Side-chain swaps in a nanobody against a DUF465 protein

The target is a DUF465 domain-containing protein from Polyangiaceae.

Target sequence: MKQQVLSPRAFASIDTQEKLTLAEARHRELDARLQELGRRTYMTPDEQVEVVDLKKRKLLAKDEITSLRRNLAS

Starting nanobody, numbered sequentially along the chain: QVQLQESGGGLVQSGGSLRLSCAASRNIREMTIMGWYRQAPGNQRELVASITSGLKPRYVDSVKGRFTISRDIAENTVYLQMNSLNPEDTAVYYCKGTKVTLRGVIAYWGKGTQVTVSS

This is the structural model for those sequences.
């Protein structure tokens, strides 16, 4: 077996850092839209459906962020 | 739609320097990440350096200490200063911009600029 030249962790770290930056930005965008909708006294039926979808997508982004941060810390 | 245009490539001797520029048609402040990628013949395109909207630069190990990425928001331009070039840096260099929206992630690519480093 030939000796490894580069650590797989080091190589994946740069790609993982970029993915984390994008996931954090996506979470912020989703949260900002939810905050905007939450300040309204009235939401249309379509906006009510949007809130449910935004909350699901925000949760998924948070799970991705948690996973990526764990990978970077190891 | 954002258009990206690279410039500054060319032929340089080993040990030399080049500065690449990537001019954007729209405000680069809207980009979550701007970056430089390179592709040598027969290889996959690979990340070289990136910089976030918060001005945090990142580099692959092979270019650390030799390359510097920076943004000029007033000129809507991202730069790659390349020092201590060697023949293994020979490639087409591409600028990439990535924007995050509520609907997803959008990537914009430039057409590339050739960098050739002779021994």
């Amino acid at each position: 077996m030939k000796q490894q030249v580069l650590s797989p962790r080091a190589f994946a770290s740069i790609d993982t850092q970029e993915k984390l930056t994008l996931a954090e930005a996506r979470h912020r965008e989703l949260d900002a839209r939810l905050q905007e909708l939450g300040r309204r006294t009235y939401m249309t039926p379509d906006e009510q459906v949007e809130v449910v979808d935004l909350k699901k997508r925000k949760l998924l982004a948070k799970d991705e962020i948690t996973s990526l941060r764990r990978n970077l810390a190891s | 739609q954002v258009q990206l245009q690279e410039s500054g490539g060319g032929l340089v001797q080993s040990g030399g320097s080049l500065r690449l520029s990537c001019a954007a048609s729209r405000n680069i402040r809207e980009m979550t990440i701007m970056g430089w990628y390179r592709q040598a013949p027969g290889n996959q395109r690979e990340l070289v350096a990136s910089i976030t909207s918060g001005l945090k630069p990142r580099y692959v190990d092979s270019v650390k200490g030799r390359f510097t990425i920076s943004r000029d928001i007033a000129e809507n331009t991202v730069y790659l200063q390349m020092n201590s070039l060697n023949p293994e840096d020979t490639a087409v260099y591409y600028c990439k911009g990535t924007k995050v929206t509520l609907r997803g992630v959008i990537a914009y690519w430039g057409k590339g600029t050739q960098v050739t480093v002779s021994s």

All structures and changes in binding described here come from computation, not from experiment.

1. Q: What does T52V, in the nanobody's CDR2, do to the starting design, our first template?

A: The variant underperforms in silico. Thr52 rests against the target's Thr21, but with valine the complex cannot be modelled reliably. The two side chains are nearly the same size, so the missing hydroxyl may matter, although the contacts show no hydrogen bond from it. The template stays.

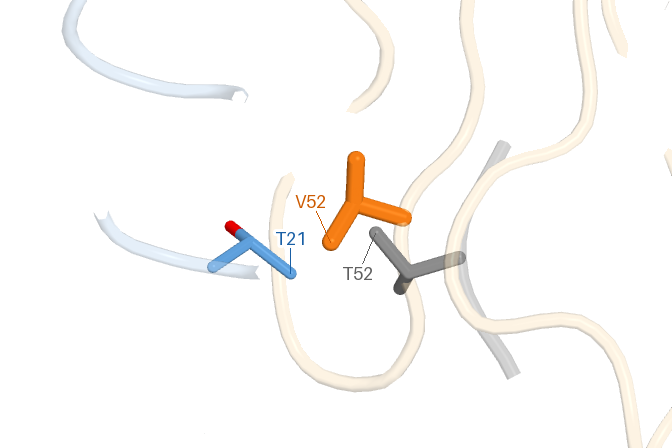
T52V beside the target's Thr21, with the old side chain in gray, the new one in orange and target residues in blue. Here and below, any dashes link polar atoms that lie close in one sampled model; the description keeps to bonds found in a majority of the models.

2. Q: How does T98P, in CDR3, fare?

A: Predicted affinity falls, and the swap is dropped. Thr98 lies against the target's Leu22, whereas the proline variant finds no dependable binding position. Proline restricts the backbone and lacks an amide hydrogen, which could disturb the base of this loop.

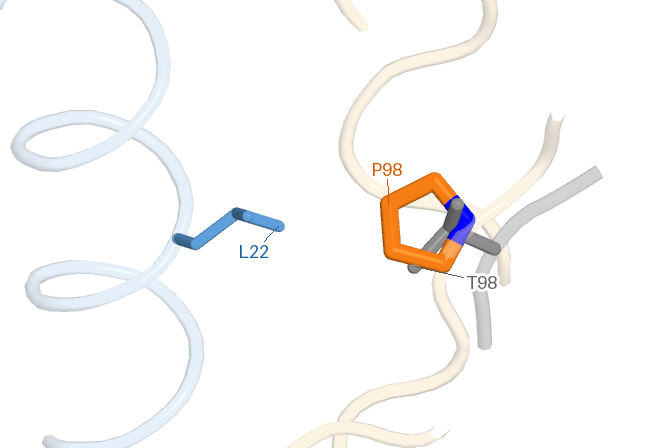
T98P with the target's Leu22.

3. Q: And glutamine at the same position, T98Q?

A: This brings a predicted gain. Gln98 keeps the contact with the target's Leu22, and the nanobody shifts so that its Ser50 hydrogen-bonds to the target's Glu18 and its Val105 also reaches Leu22. The longer side chain may allow a better seating on the helix. This variant becomes the template.

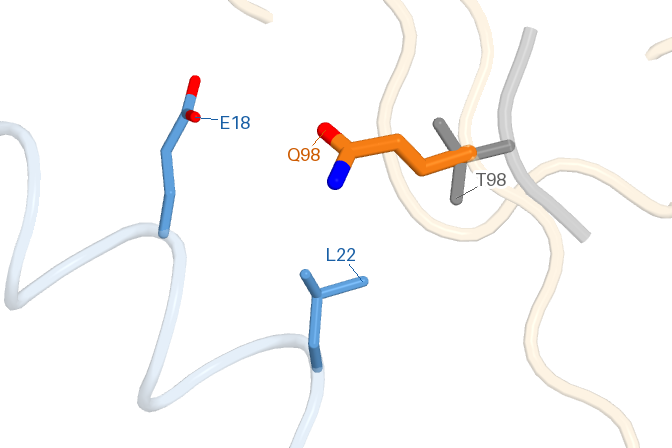
T98Q with the target's Glu18 and Leu22.

4. Q: What follows from R58L in CDR2?

A: It comes out behind in the prediction. Arg58 lies along the target's Gln17 and hydrogen-bonds to both Gln17 and Thr21. Leucine still touches Gln17 but has no polar group to make those bonds, a likely reason for the loss. The nanobody's framework residue Leu47 also loses the target's Ile14. Arginine is kept.

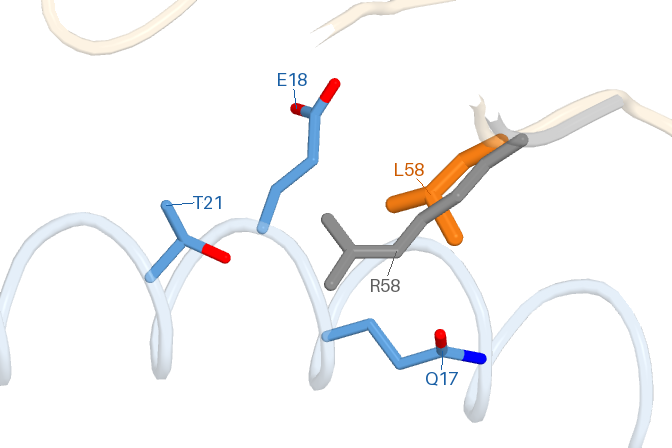
R58L with the target's Gln17, Glu18 and Thr21.

5. Q: Suppose I33V in CDR1 is combined with L102I in CDR3?

A: The pair ranks worse and is set aside. Ile33 covers the target's Glu18, Thr21 and Leu22, and the shorter valine misses Glu18. Ile102 retains leucine's contacts with the target's Glu29 and Leu30 and its backbone hydrogen bond to Arg57, but loses Arg33. The nanobody's Val105 also leaves Leu22. Thinner packing is a plausible cause, though the two swaps cannot be judged separately.

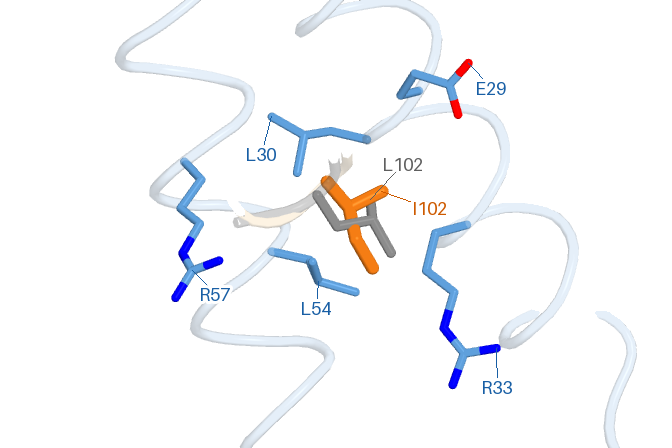
L102I with the target's Glu29, Leu30, Arg33, Leu54 and Arg57.

6. Q: Where does L102F, on its own, leave the design?

A: Predicted affinity rises. Like leucine, Phe102 meets the target's Glu29, Leu30 and Arg33 and bonds through its backbone to Arg57. The broad ring may fill the space among these side chains more completely. Elsewhere, the nanobody's Arg58 gains a salt bridge to the target's Glu18, while its Val100 and Val105 lose touch with Leu22. Phe102 joins Gln98 in the template.

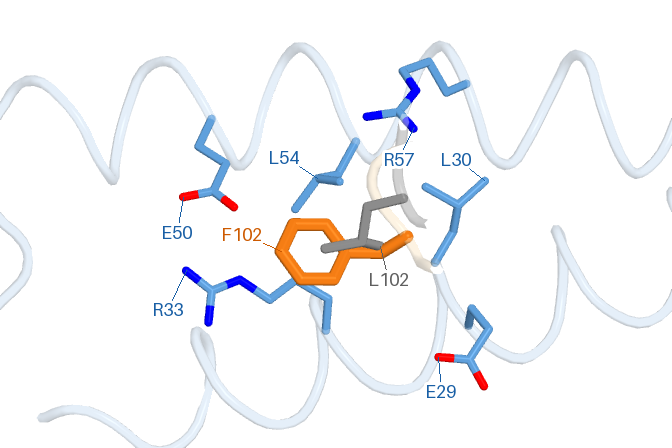
L102F with the target's Glu29, Leu30, Arg33, Glu50, Leu54 and Arg57.

7. Q: What is the effect of P57A in the nanobody's CDR2?

A: The variant ranks about level with the template. Neither proline nor alanine makes a lasting contact with the target, and the loop appears not to depend on proline's rigidity here. The swap is not carried forward.

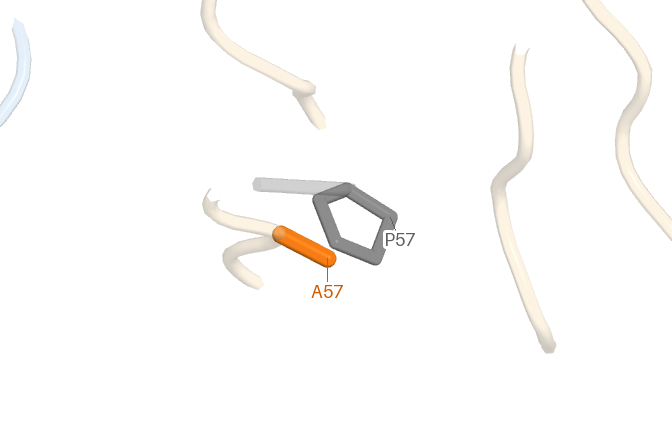
P57A, with no target residue near enough to be drawn.

8. Q: What happens with S50G in CDR2 together with V100T in CDR3?

A: The result is a large predicted loss. In the template, Ser50 hydrogen-bonds to the target's Glu18, and Val100 sits against its Ala25 and Arg26. The variant has no trustworthy placement, so its contacts cannot be read. Glycine may loosen the backbone, and threonine puts a hydroxyl where a methyl group was, but either or both could be responsible. Neither is kept.

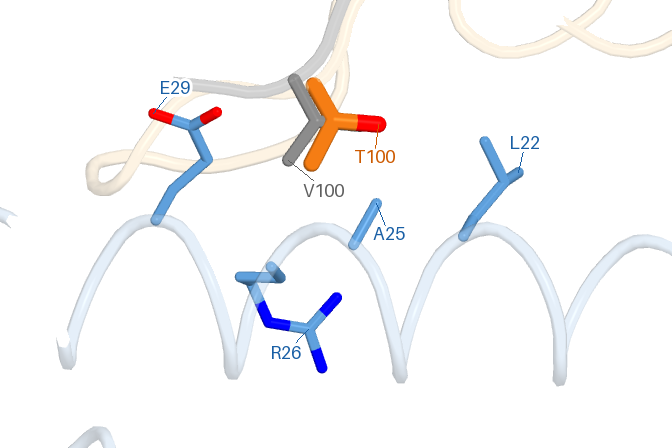
V100T with the target's Leu22, Ala25, Arg26 and Glu29.

9. Q: How about S50W and T52V, both in CDR2?

A: These rank far worse, and the template stands. Trp50 gives up serine's bond to the target's Glu18 and finds no stable partner, while Val52 sits more firmly against Thr21 than threonine does. The nanobody shifts: its Leu47 loses Glu18, and its Arg58 loses both Ile14 and a hydrogen bond to the Gln17 backbone. Tryptophan may be too bulky, but T52V alone also ranks worse on the starting design, so both are suspect.

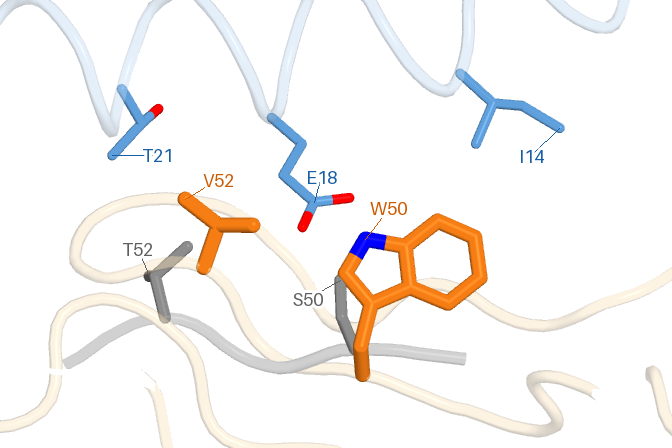
S50W and T52V with the target's Ile14, Glu18 and Thr21.

10. Q: What if T32V in CDR1 accompanies Q98T, a return to the original CDR3 residue?

A: Predicted affinity is essentially unchanged. Thr32 only grazes the target's Thr21, Leu22 and Ala25, and valine does likewise while also brushing Arg28. Thr98 has a lighter hold on Leu22 than glutamine. The nanobody's Leu47 loses Ile14 and Glu18, and its Arg58 loses the bond to the Gln17 backbone. The contacts do not explain the tie: Val32 may compensate, or Gln98 may matter less once Phe102 is present. The template keeps Thr32 and Gln98.

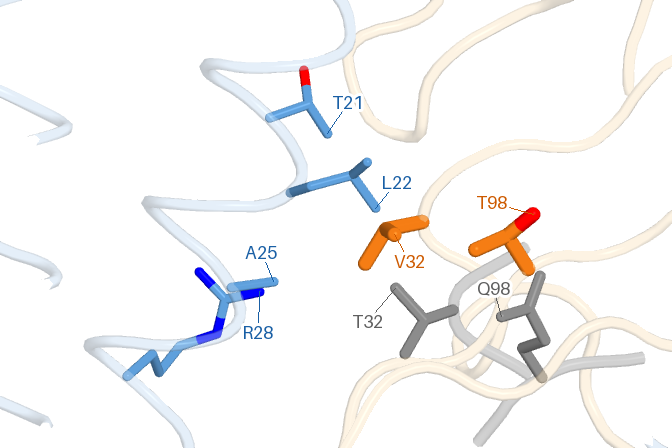
T32V and Q98T with the target's Thr21, Leu22, Ala25 and Arg28.

11. Q: How does F102I in CDR3 compare with the template?

A: It underperforms in silico, so phenylalanine stays. Ile102 reaches the same target residues, Glu29, Leu30 and Arg33, and preserves the backbone bond to Arg57. Further off, the nanobody's Val100 regains Leu22, but its Leu47 loses Glu18, and its Arg58 loses Ile14 and the Glu18 salt bridge. That bridge arrives and departs with phenylalanine, which suggests that the ring helps position the other end of the interface.

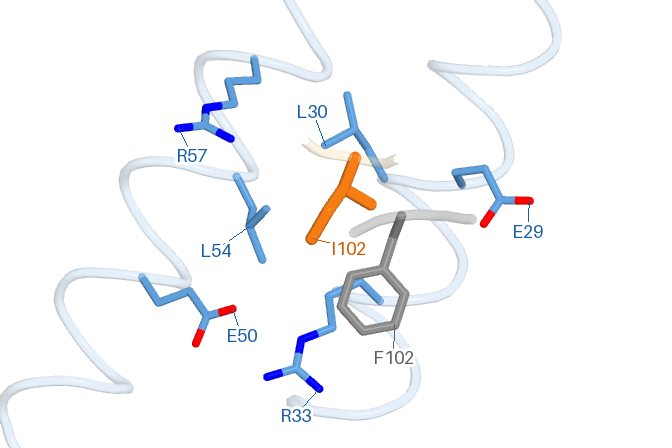
F102I with the target's Glu29, Leu30, Arg33, Glu50, Leu54 and Arg57.

12. Q: What comes of adding a negative charge to CDR2 with S53D?

A: The prediction shows no real difference. Neither serine nor aspartate engages the target consistently, so the new charge probably has no partner to attract or repel. The template keeps serine.

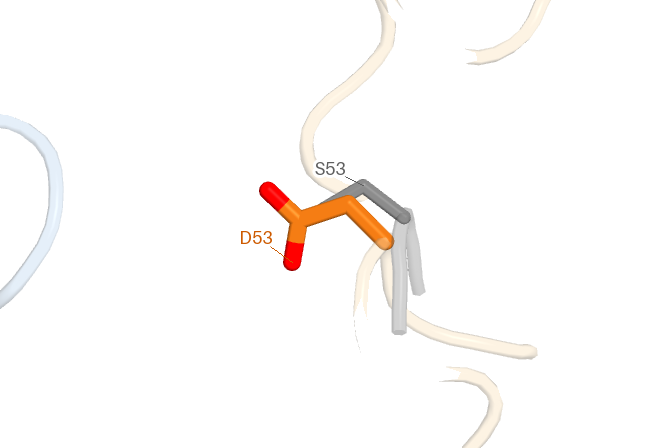
S53D, with no target residue within drawing range.

13. Q: How do T32I in CDR1 and T101R in CDR3 fare together?

A: Predicted affinity falls sharply, and both are discarded. Ile32 skims the target's Thr21 and Ala25 but no longer Leu22. Thr101 lightly touches the target's Glu29, and arginine adds a faint contact with Arg26, bringing like charges together. The nanobody's Leu47 and Ser50 both lose Glu18, and its Arg58 loses the bond to the Gln17 backbone. Extra bulk or charge repulsion could be unsettling the interface, but neither swap is tested alone.

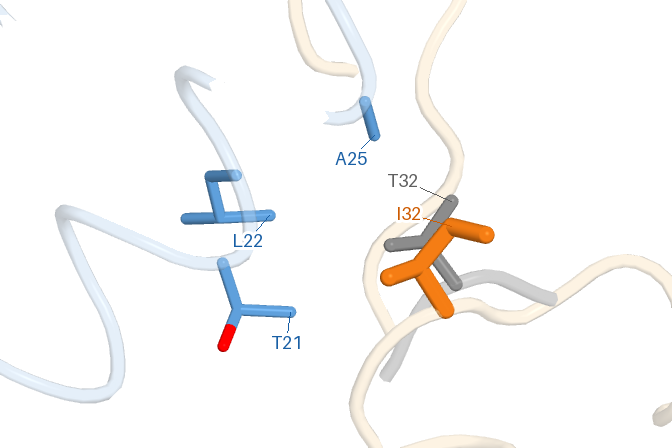
T32I with the target's Thr21, Leu22 and Ala25.

14. Q: And T32N in CDR1 paired with R103Y in CDR3?

A: The variant comes out far behind in the prediction and is not kept. The template's Thr32 has only glancing contacts with the target's Thr21, Leu22 and Ala25, and its Arg103 just brushes the target's Arg57. After the swaps, no reliable binding arrangement emerges. Such light contacts do not account for so large an effect, and a change in the shape of either loop is only a possibility.

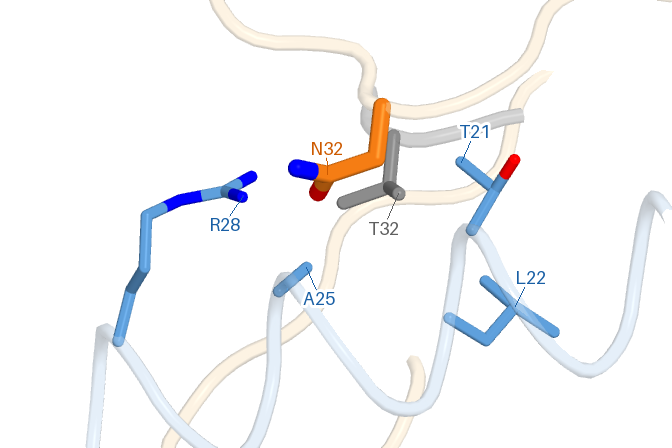
T32N with the target's Thr21, Leu22, Ala25 and Arg28.

15. Q: What do two threonines do, K56T in CDR2 and V105T in CDR3?

A: The variant outperforms the template in silico. Neither position holds a persistent target contact before or after, so the contacts offer no explanation. One swap removes a positive charge and the other makes a nonpolar side chain more polar, and either might act indirectly through its loop. Both enter the template.

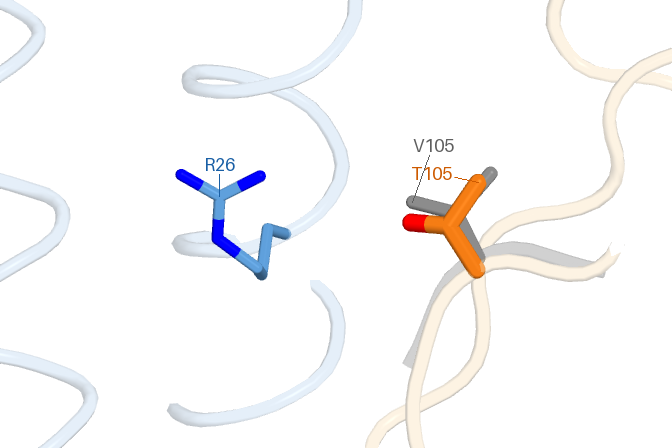
V105T with the target's Arg26.

16. Q: What does S50Q in CDR2 do?

A: It ranks about the same. Gln50 trades serine's hydrogen bond to the target's Glu18 for contact with Ile14. The nanobody's Leu47 loses Glu18, and its Arg58 loses the Gln17 backbone bond and the Glu18 salt bridge. The new packing may offset these losses, and serine's bond appears to be replaceable. The template retains Ser50.

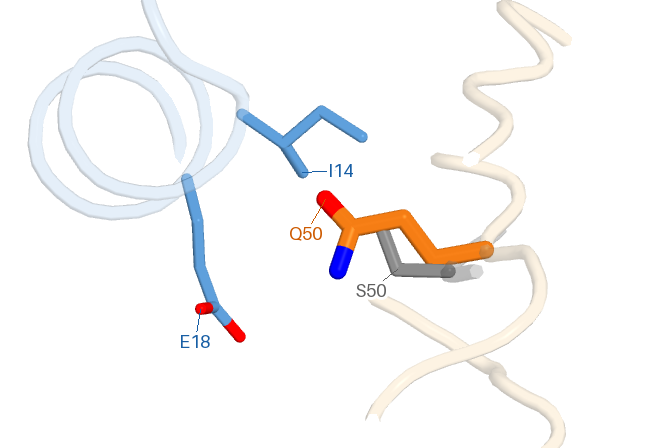
S50Q with the target's Ile14 and Glu18.

The best design overall is variant 15, which carries K56T, T98Q, L102F and V105T. It ranks far better than the starting nanobody in the prediction, and its interface is modelled with confidence.

Final sequence: QVQLQESGGGLVQSGGSLRLSCAASRNIREMTIMGWYRQAPGNQRELVASITSGLTPRYVDSVKGRFTISRDIAENTVYLQMNSLNPEDTAVYYCKGQKVTFRGTIAYWGKGTQVTVSS

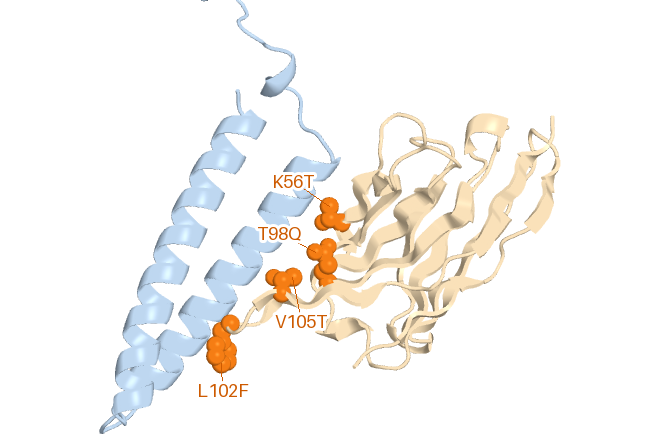
The whole final complex, with the target in pale blue, the nanobody in pale orange and the side chains that differ from the start as orange spheres.

What does this target want from a binder? The predictions favor covering the helical surface from its Ile14 to Arg33, with a backbone hydrogen bond to its Arg57. At one end, they prefer an aromatic ring at nanobody position 102, against the target's Glu29, Leu30 and Arg33. At the other, they prefer the reach and charge of arginine at 58, which contacts Ile14, hydrogen-bonds to Thr21 and the Gln17 backbone, and pairs with Glu18.

Nonpolar side chains supply much of the remaining modelled contact. The nanobody's Leu47 and Val60 meet Ile14, its Ile33 spans Glu18, Thr21 and Leu22, and its Val100 meets Ala25 and Arg26. Glutamine at 98 suits Leu22, though its advantage may depend on context, and position 50 accepts polar serine or glutamine. Threonines at 56 and 105 are favored as a pair, without steady target contact.

The predictions argue against valine at 52, proline at 98, leucine at 58 and isoleucine at 102. Glycine or tryptophan at 50, isoleucine or asparagine at 32, valine at 33, threonine at 100, arginine at 101 and tyrosine at 103 also call for caution, although each appears only as half of a pair that ranks worse.